# Side-chain replacements in a minibinder for CbiX

The target is the cobalamin biosynthesis protein CbiX from Clostridiaceae.

Target sequence: MKKGLLIIGHGSRSNEAKKGFSDMIDIVKEKTDKYIIKGAYMEISRPFIPEVVEEMVNEDIKDITVVPYFLYEGIHIKEDIPHIIKELDNKYEEVNFKISKPLGVEPVLGDILLERAESVN

Starting binder sequence: MEELYKALKELKEILAELEAMAEEVWEAMQTDPENEDELRKLYRRLIMTYGDVHAAKVKVERAIAANQ

All structures and outcomes described here are computed predictions, not laboratory measurements.

## 1. R44A

R44, on the binder's second helix, lies against the target's D80, H83 and I84 and forms a salt bridge with D80. Replacing it with alanine is predicted to weaken binding, so the starting design stays.

The variant cannot be placed on the target with confidence. Arginine offers both a positive tip for D80 and a long stem to cover I84, and alanine's methyl group probably substitutes for neither.

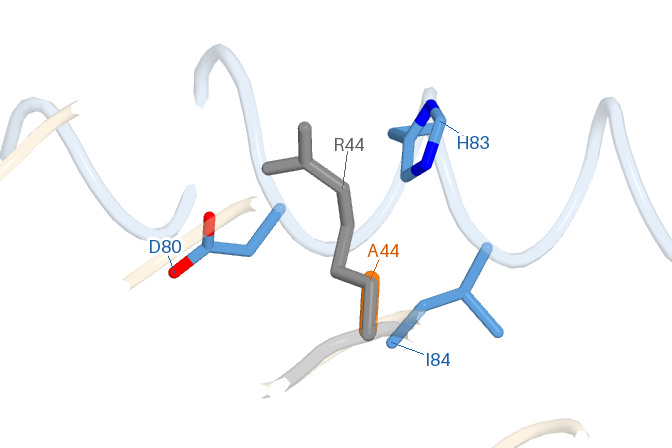
R44A beside the target's D80, H83 and I84, with the old side chain gray, the new one orange and target residues blue. In every panel, a dashed line is a polar contact in that particular model; the text counts only contacts that most of the models share.

## 2. R40Y and G51F

Both replacements are on the second helix. The binder's R40 touches the target's H76 and pairs with D80, while its G51 only grazes the target's P50. The variant is predicted to weaken binding greatly and is dropped.

No reliable pose emerges. Tyrosine gives up a charge pair, and phenylalanine may not fit where glycine sat. Either could account for the loss.

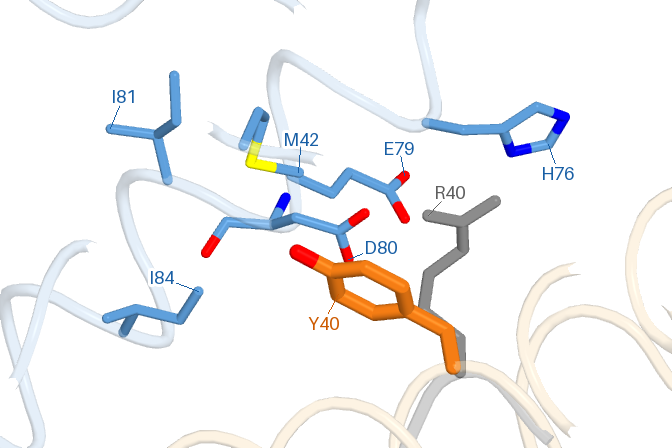
R40Y, with the variant laid onto the earlier design's pose, near the target's H76, E79 and D80.

## 3. E23Y and Y43F

On the binder's first helix, E23 forms a salt bridge with the target's loop residue R13. On the second, Y43 hydrogen-bonds to the backbone of the target's M42 and I44. Predicted binding is essentially unchanged, and neither replacement is kept.

The new Y23 rests against the target's R13 and I44, and F43 against its E43. The backbone hydrogen bonds vanish, as do the salt bridges to R13 from binder positions 23 and 27. Ring contacts may compensate, or those polar bonds may contribute little.

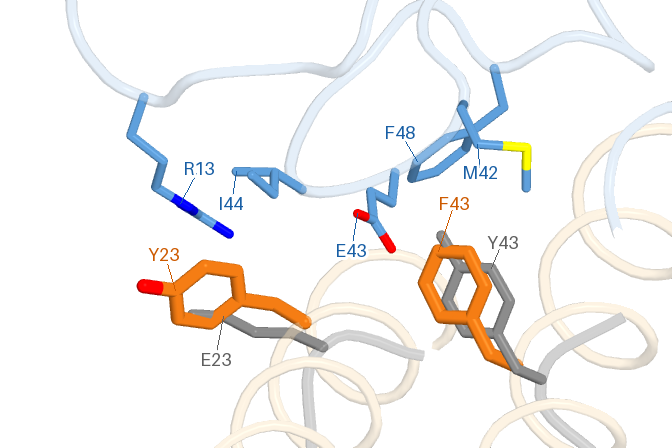
Y43F and E23Y among the target's R13, M42, E43 and I44.

## 4. E19V and Y43K

The binder's E19, on the first helix, touches the target's loop residues R46 and F48, and Y43 makes the backbone hydrogen bonds just described. This pair leaves predicted binding about level, so the starting design remains.

V19 hardly reaches R46, while K43 forms salt bridges with the target's E43 and D80. Elsewhere, the binder's H54 gains a hydrogen bond and its E23 loses the bridge to R13. Lysine suits the acidic surroundings, but gains and losses may cancel.

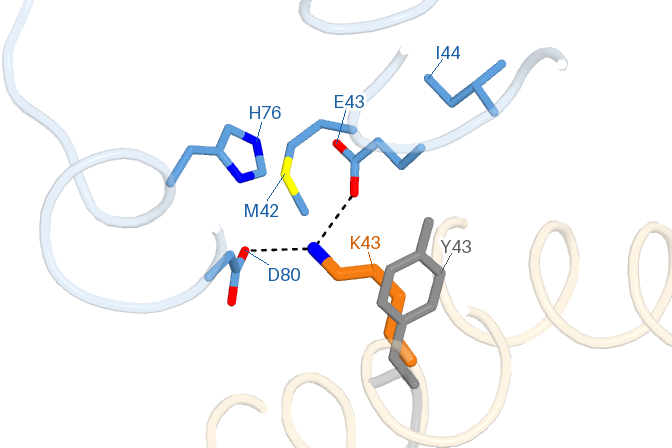
Y43K near the target's M42, E43, I44 and D80.

## 5. A22W and R44N

A22, on the binder's first helix, has no consistent contact with the target, whereas R44 touches the target's D80, H83 and I84. Together the replacements are predicted to weaken binding and are discarded.

The modelled placement is uncertain. Asparagine is short and uncharged, so losing arginine could explain the result, as in variant 1. The tryptophan's own effect is unknown.

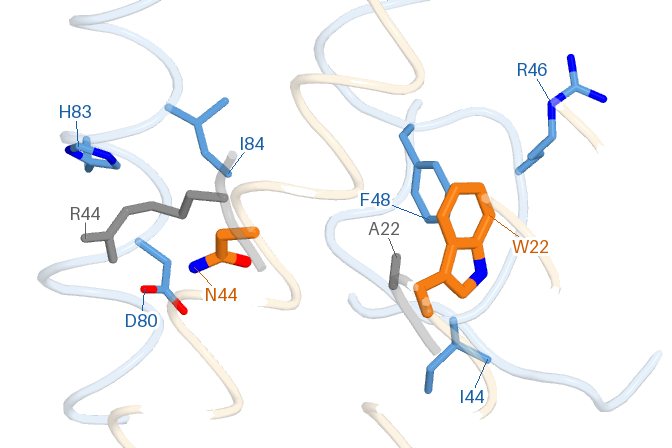
R44N and A22W with the target's F48, D80, H83 and I84.

## 6. R44T

Threonine alone now replaces the binder's R44, the arginine that pairs with the target's D80 and covers H83 and I84. The change is predicted to weaken binding, and arginine stays.

Again no dependable pose is found. Threonine can hydrogen-bond, but it probably lacks the reach and charge this site needs. Its branched side chain is also less suited to a helix.

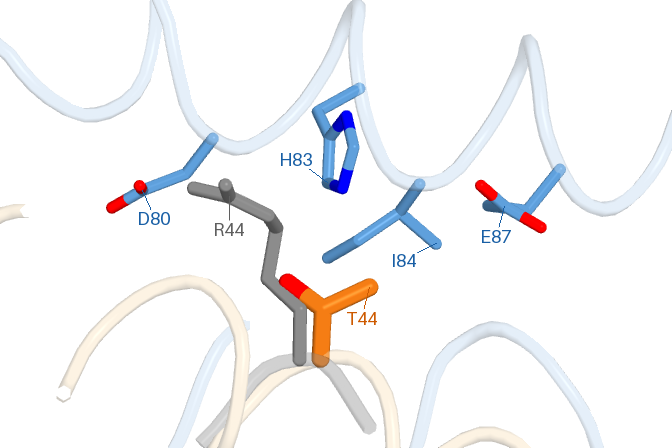
R44T facing the target's D80, H83, I84 and E87.

## 7. R44P

Here proline replaces the same binder arginine, opposite the target's D80, H83 and I84. Binding is predicted to weaken, and the variant is set aside.

Its position on the target is unresolved. Proline can distort a helix, but helix-friendly alanine also fares poorly, so the missing arginine is the simplest shared explanation.

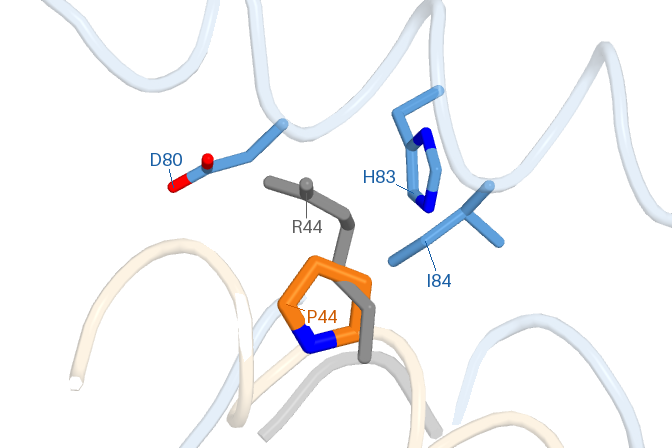
R44P next to the target's D80, H83 and I84.

## 8. A22E and R40V

The binder's A22 makes no lasting contact, while its R40 meets the target's H76 and D80. These replacements are predicted to weaken binding sharply, leaving the starting design as the best design so far.

There is no trustworthy pose to inspect. Both variants lacking R40 suffer large losses, which suggests that its positive charge matters near D80. Each carries a second replacement, however, and here glutamate may be unwelcome at position 22.

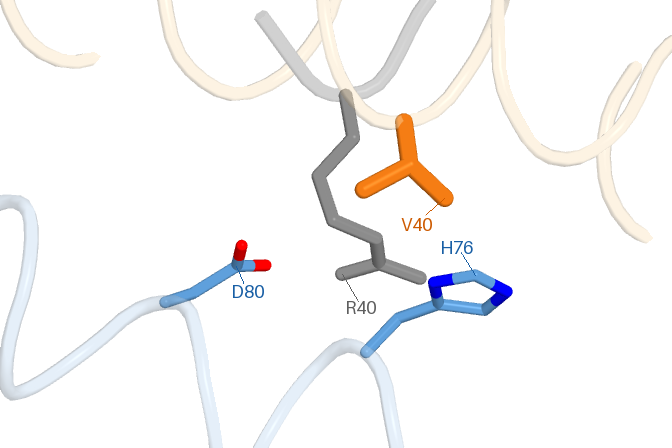
R40V beside the target's H76 and D80.

## 9. E23D and E27K

E23 and E27, one turn apart on the binder's first helix, each form a salt bridge with the target's R13. The variant makes no appreciable difference to predicted binding and is not adopted.

The shorter D23 still pairs with R13, while K27 finds no regular partner. One acidic side chain appears to be enough for this loop arginine.

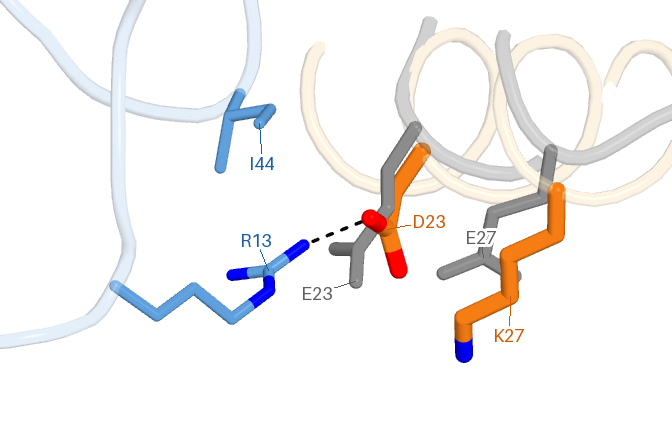
E23D and E27K near the target's R13 and I44.

## 10. M48L and H54Y

On the second helix, the binder's M48 touches the target's P50, E87 and L88, and its H54 touches the target's E51. The pair is predicted to strengthen binding and becomes the best design so far.

L48 sits against the target's I84, E87 and L88. Y54 lies along the target's E51 and E54 and hydrogen-bonds to E55. Leucine may fit the hydrophobic patch more snugly, and tyrosine's longer reach may suit the acidic helix, but their contributions cannot be separated.

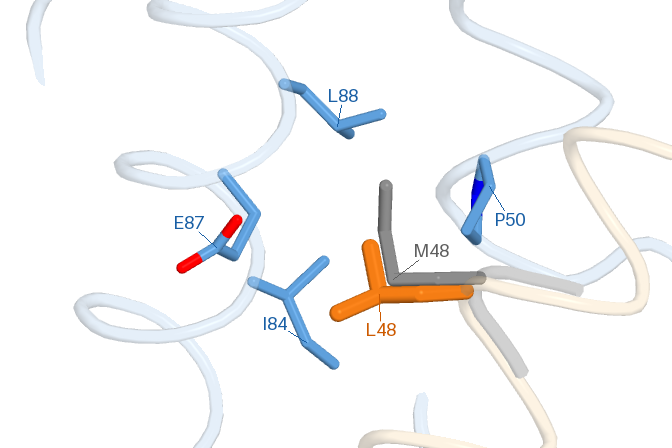
M48L among the target's P50, I84, E87 and L88.

## 11. E19R

The binder's E19, which contacts the target's R46 and F48, becomes arginine. Predicted binding holds about steady, and glutamate is retained.

R19 still touches R46. The binder's Y50 gains contact with the target's E51, and its W26 loses a hydrogen bond to the target's E43. Since reversing the charge matters so little, position 19 is probably peripheral.

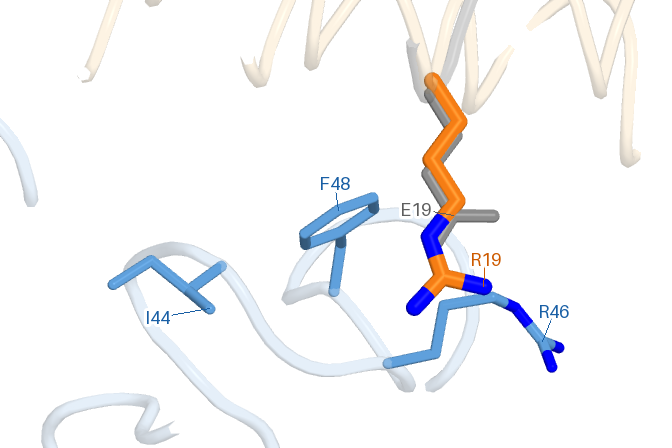
E19R alongside the target's I44, R46 and F48.

## 12. D52F

D52, on the binder's second helix, forms a salt bridge with the target's K91. Phenylalanine here is predicted to weaken binding, so aspartate stays.

The ring touches K91 but cannot pair with its charge. The binder's E19 also loses contact with the target's F48, and its Y54 with the target's E54. This lysine seems better served by an acid than by hydrophobic bulk.

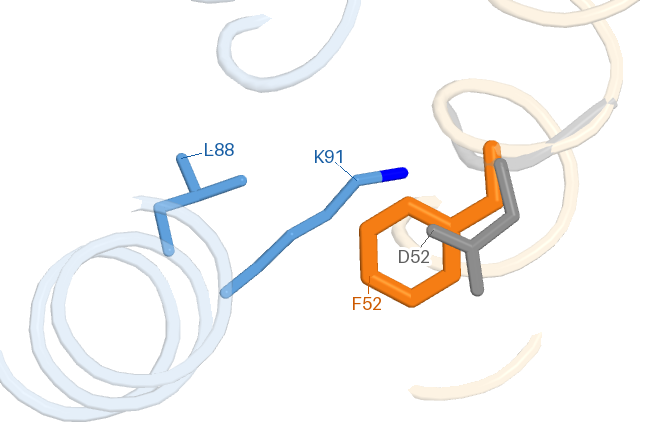
D52F beside the target's L88 and K91.

## 13. A22L

Leucine replaces the binder's A22, which has no stable contact with the target. This single replacement is predicted to strengthen binding and joins L48 and Y54 in the best design so far.

L22 reaches the target's F48, and the binder's Y50 picks up the target's E51. Meanwhile the binder's E19 leaves F48, and its W26 leaves the target's E43. Covering an aromatic ring with a nonpolar side chain probably outweighs those losses.

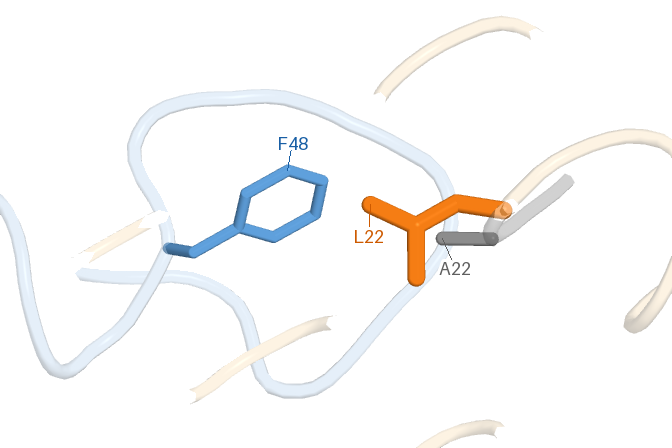
A22L with the target's F48.

## 14. A55H

A55, on the binder's second helix, rests against the target's E54. With histidine in its place, binding is predicted to weaken, and the replacement is dropped.

H55 keeps that contact and adds a hydrogen bond to E54, but the binder's neighbouring Y54 loses its hydrogen bond to the target's E55. The larger side chain may disturb a better arrangement next door.

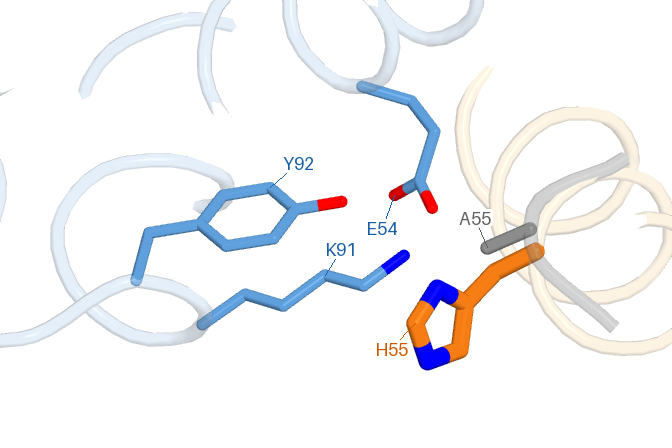
A55H near the target's E54, K91 and Y92.

## 15. L22Y and I47Y

The binder's L22 touches the target's F48, and I47, on the second helix, touches both F48 and P50. The two tyrosines are predicted to weaken binding substantially, and neither is kept.

Y22 still meets F48. Y47 contacts the target's M42, F48, I49, P50 and I84 and hydrogen-bonds to the backbone of Y41 and I49, while the binder's Y43 loses its hold on the target's E43 and I44. The many new contacts do not explain the loss. Crowding is plausible, though neither tyrosine can be singled out.

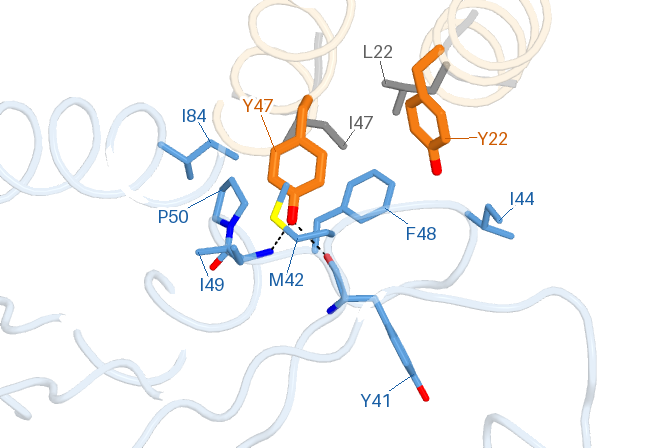
I47Y and L22Y among the target's Y41, M42, F48, I49, P50 and I84.

## 16. L48M and Y54H

This variant restores two starting residues while keeping L22. The binder's L48 currently touches the target's E87 and L88, and its Y54 touches the target's E51 and E54 and hydrogen-bonds to E55. The reversal is predicted to weaken binding, so leucine and tyrosine remain.

M48 touches the same residues as leucine, whereas H54 keeps only E51. That hints at tyrosine as the more important partner, although the two again change together.

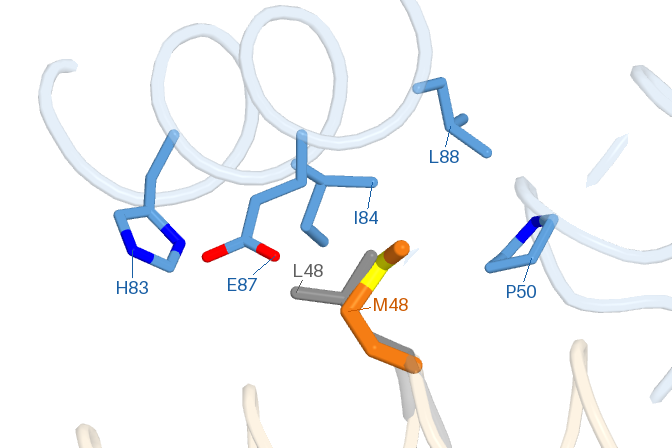
L48M facing the target's P50, I84, E87 and L88.

## 17. E36Y and Y43S

E36, on the binder's second helix, has no persistent target contact. The binder's Y43 touches the target's E43 and hydrogen-bonds to the backbone of I44. The variant is predicted to strengthen binding, and both replacements are carried forward.

Y36 stays clear of the target, and S43 just brushes E43. Yet the binder's W26 now meets the target's E43 and F48, and its R40 gains a salt bridge with E79, while its E19 and E27 lose contacts. Serine may make room for W26 to settle against the loop, but an indirect effect of Y36 cannot be excluded.

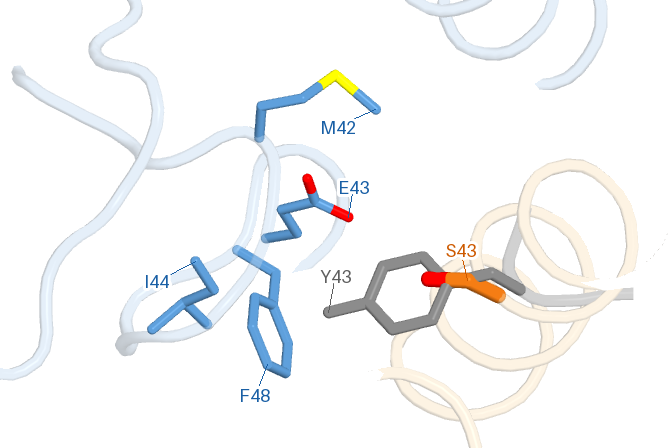
Y43S near the target's M42, E43, I44 and F48.

## The best design and what the target favors

Variant 17 is the best design overall, carrying A22L, E36Y, Y43S, M48L and H54Y. It has a confidently modelled interface and is predicted to bind far more strongly than the starting design.

Final binder sequence: MEELYKALKELKEILAELEAMLEEVWEAMQTDPENYDELRKLSRRLILTYGDVYAAKVKVERAIAANQ

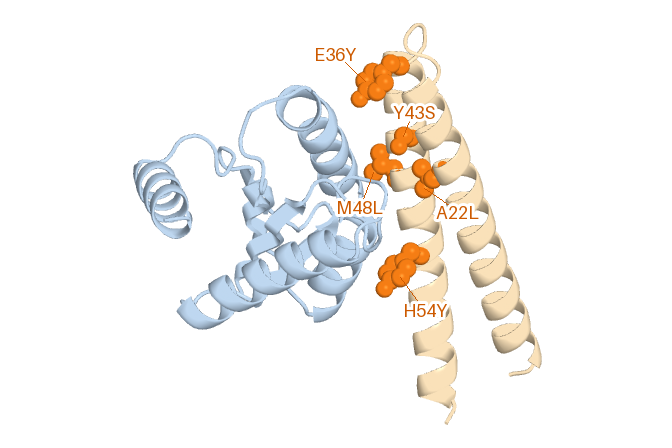
The final complex, with the target pale blue, the binder pale orange and side chains that differ from the start as orange spheres.

The predictions favor long, positive side chains facing the target's E79 and D80. The binder's R44 has the clearest support, since every replacement tried there is predicted to weaken binding. R40 also looks important, although it is only tested in pairs. An acid is favored at binder position 52, opposite the target's K91, while a single acid at position 23 seems sufficient for the target's R13.

Nonpolar contacts carry much of the rest. The binder's L22, W26, I47 and Y50 gather around the target's F48, with Y50 also hydrogen-bonding to R46, and the binder's L48 covers the target's I84 and L88. Along the target's acidic E51, E54 and E55, the predictions favor tyrosine at binder position 54, tested together with L48, and a small residue at 55. Binder positions 19 and 27 appear tolerant, and position 43 does not seem to need its ring or backbone hydrogen bonds.

The predictions argue against removing either arginine at 40 and 44, trading the acid at 52 for a ring, putting histidine at 55, or placing tyrosines at both 22 and 47. Extra contacts are not enough in themselves, and the favored side chains appear to be those that fit without displacing their neighbours.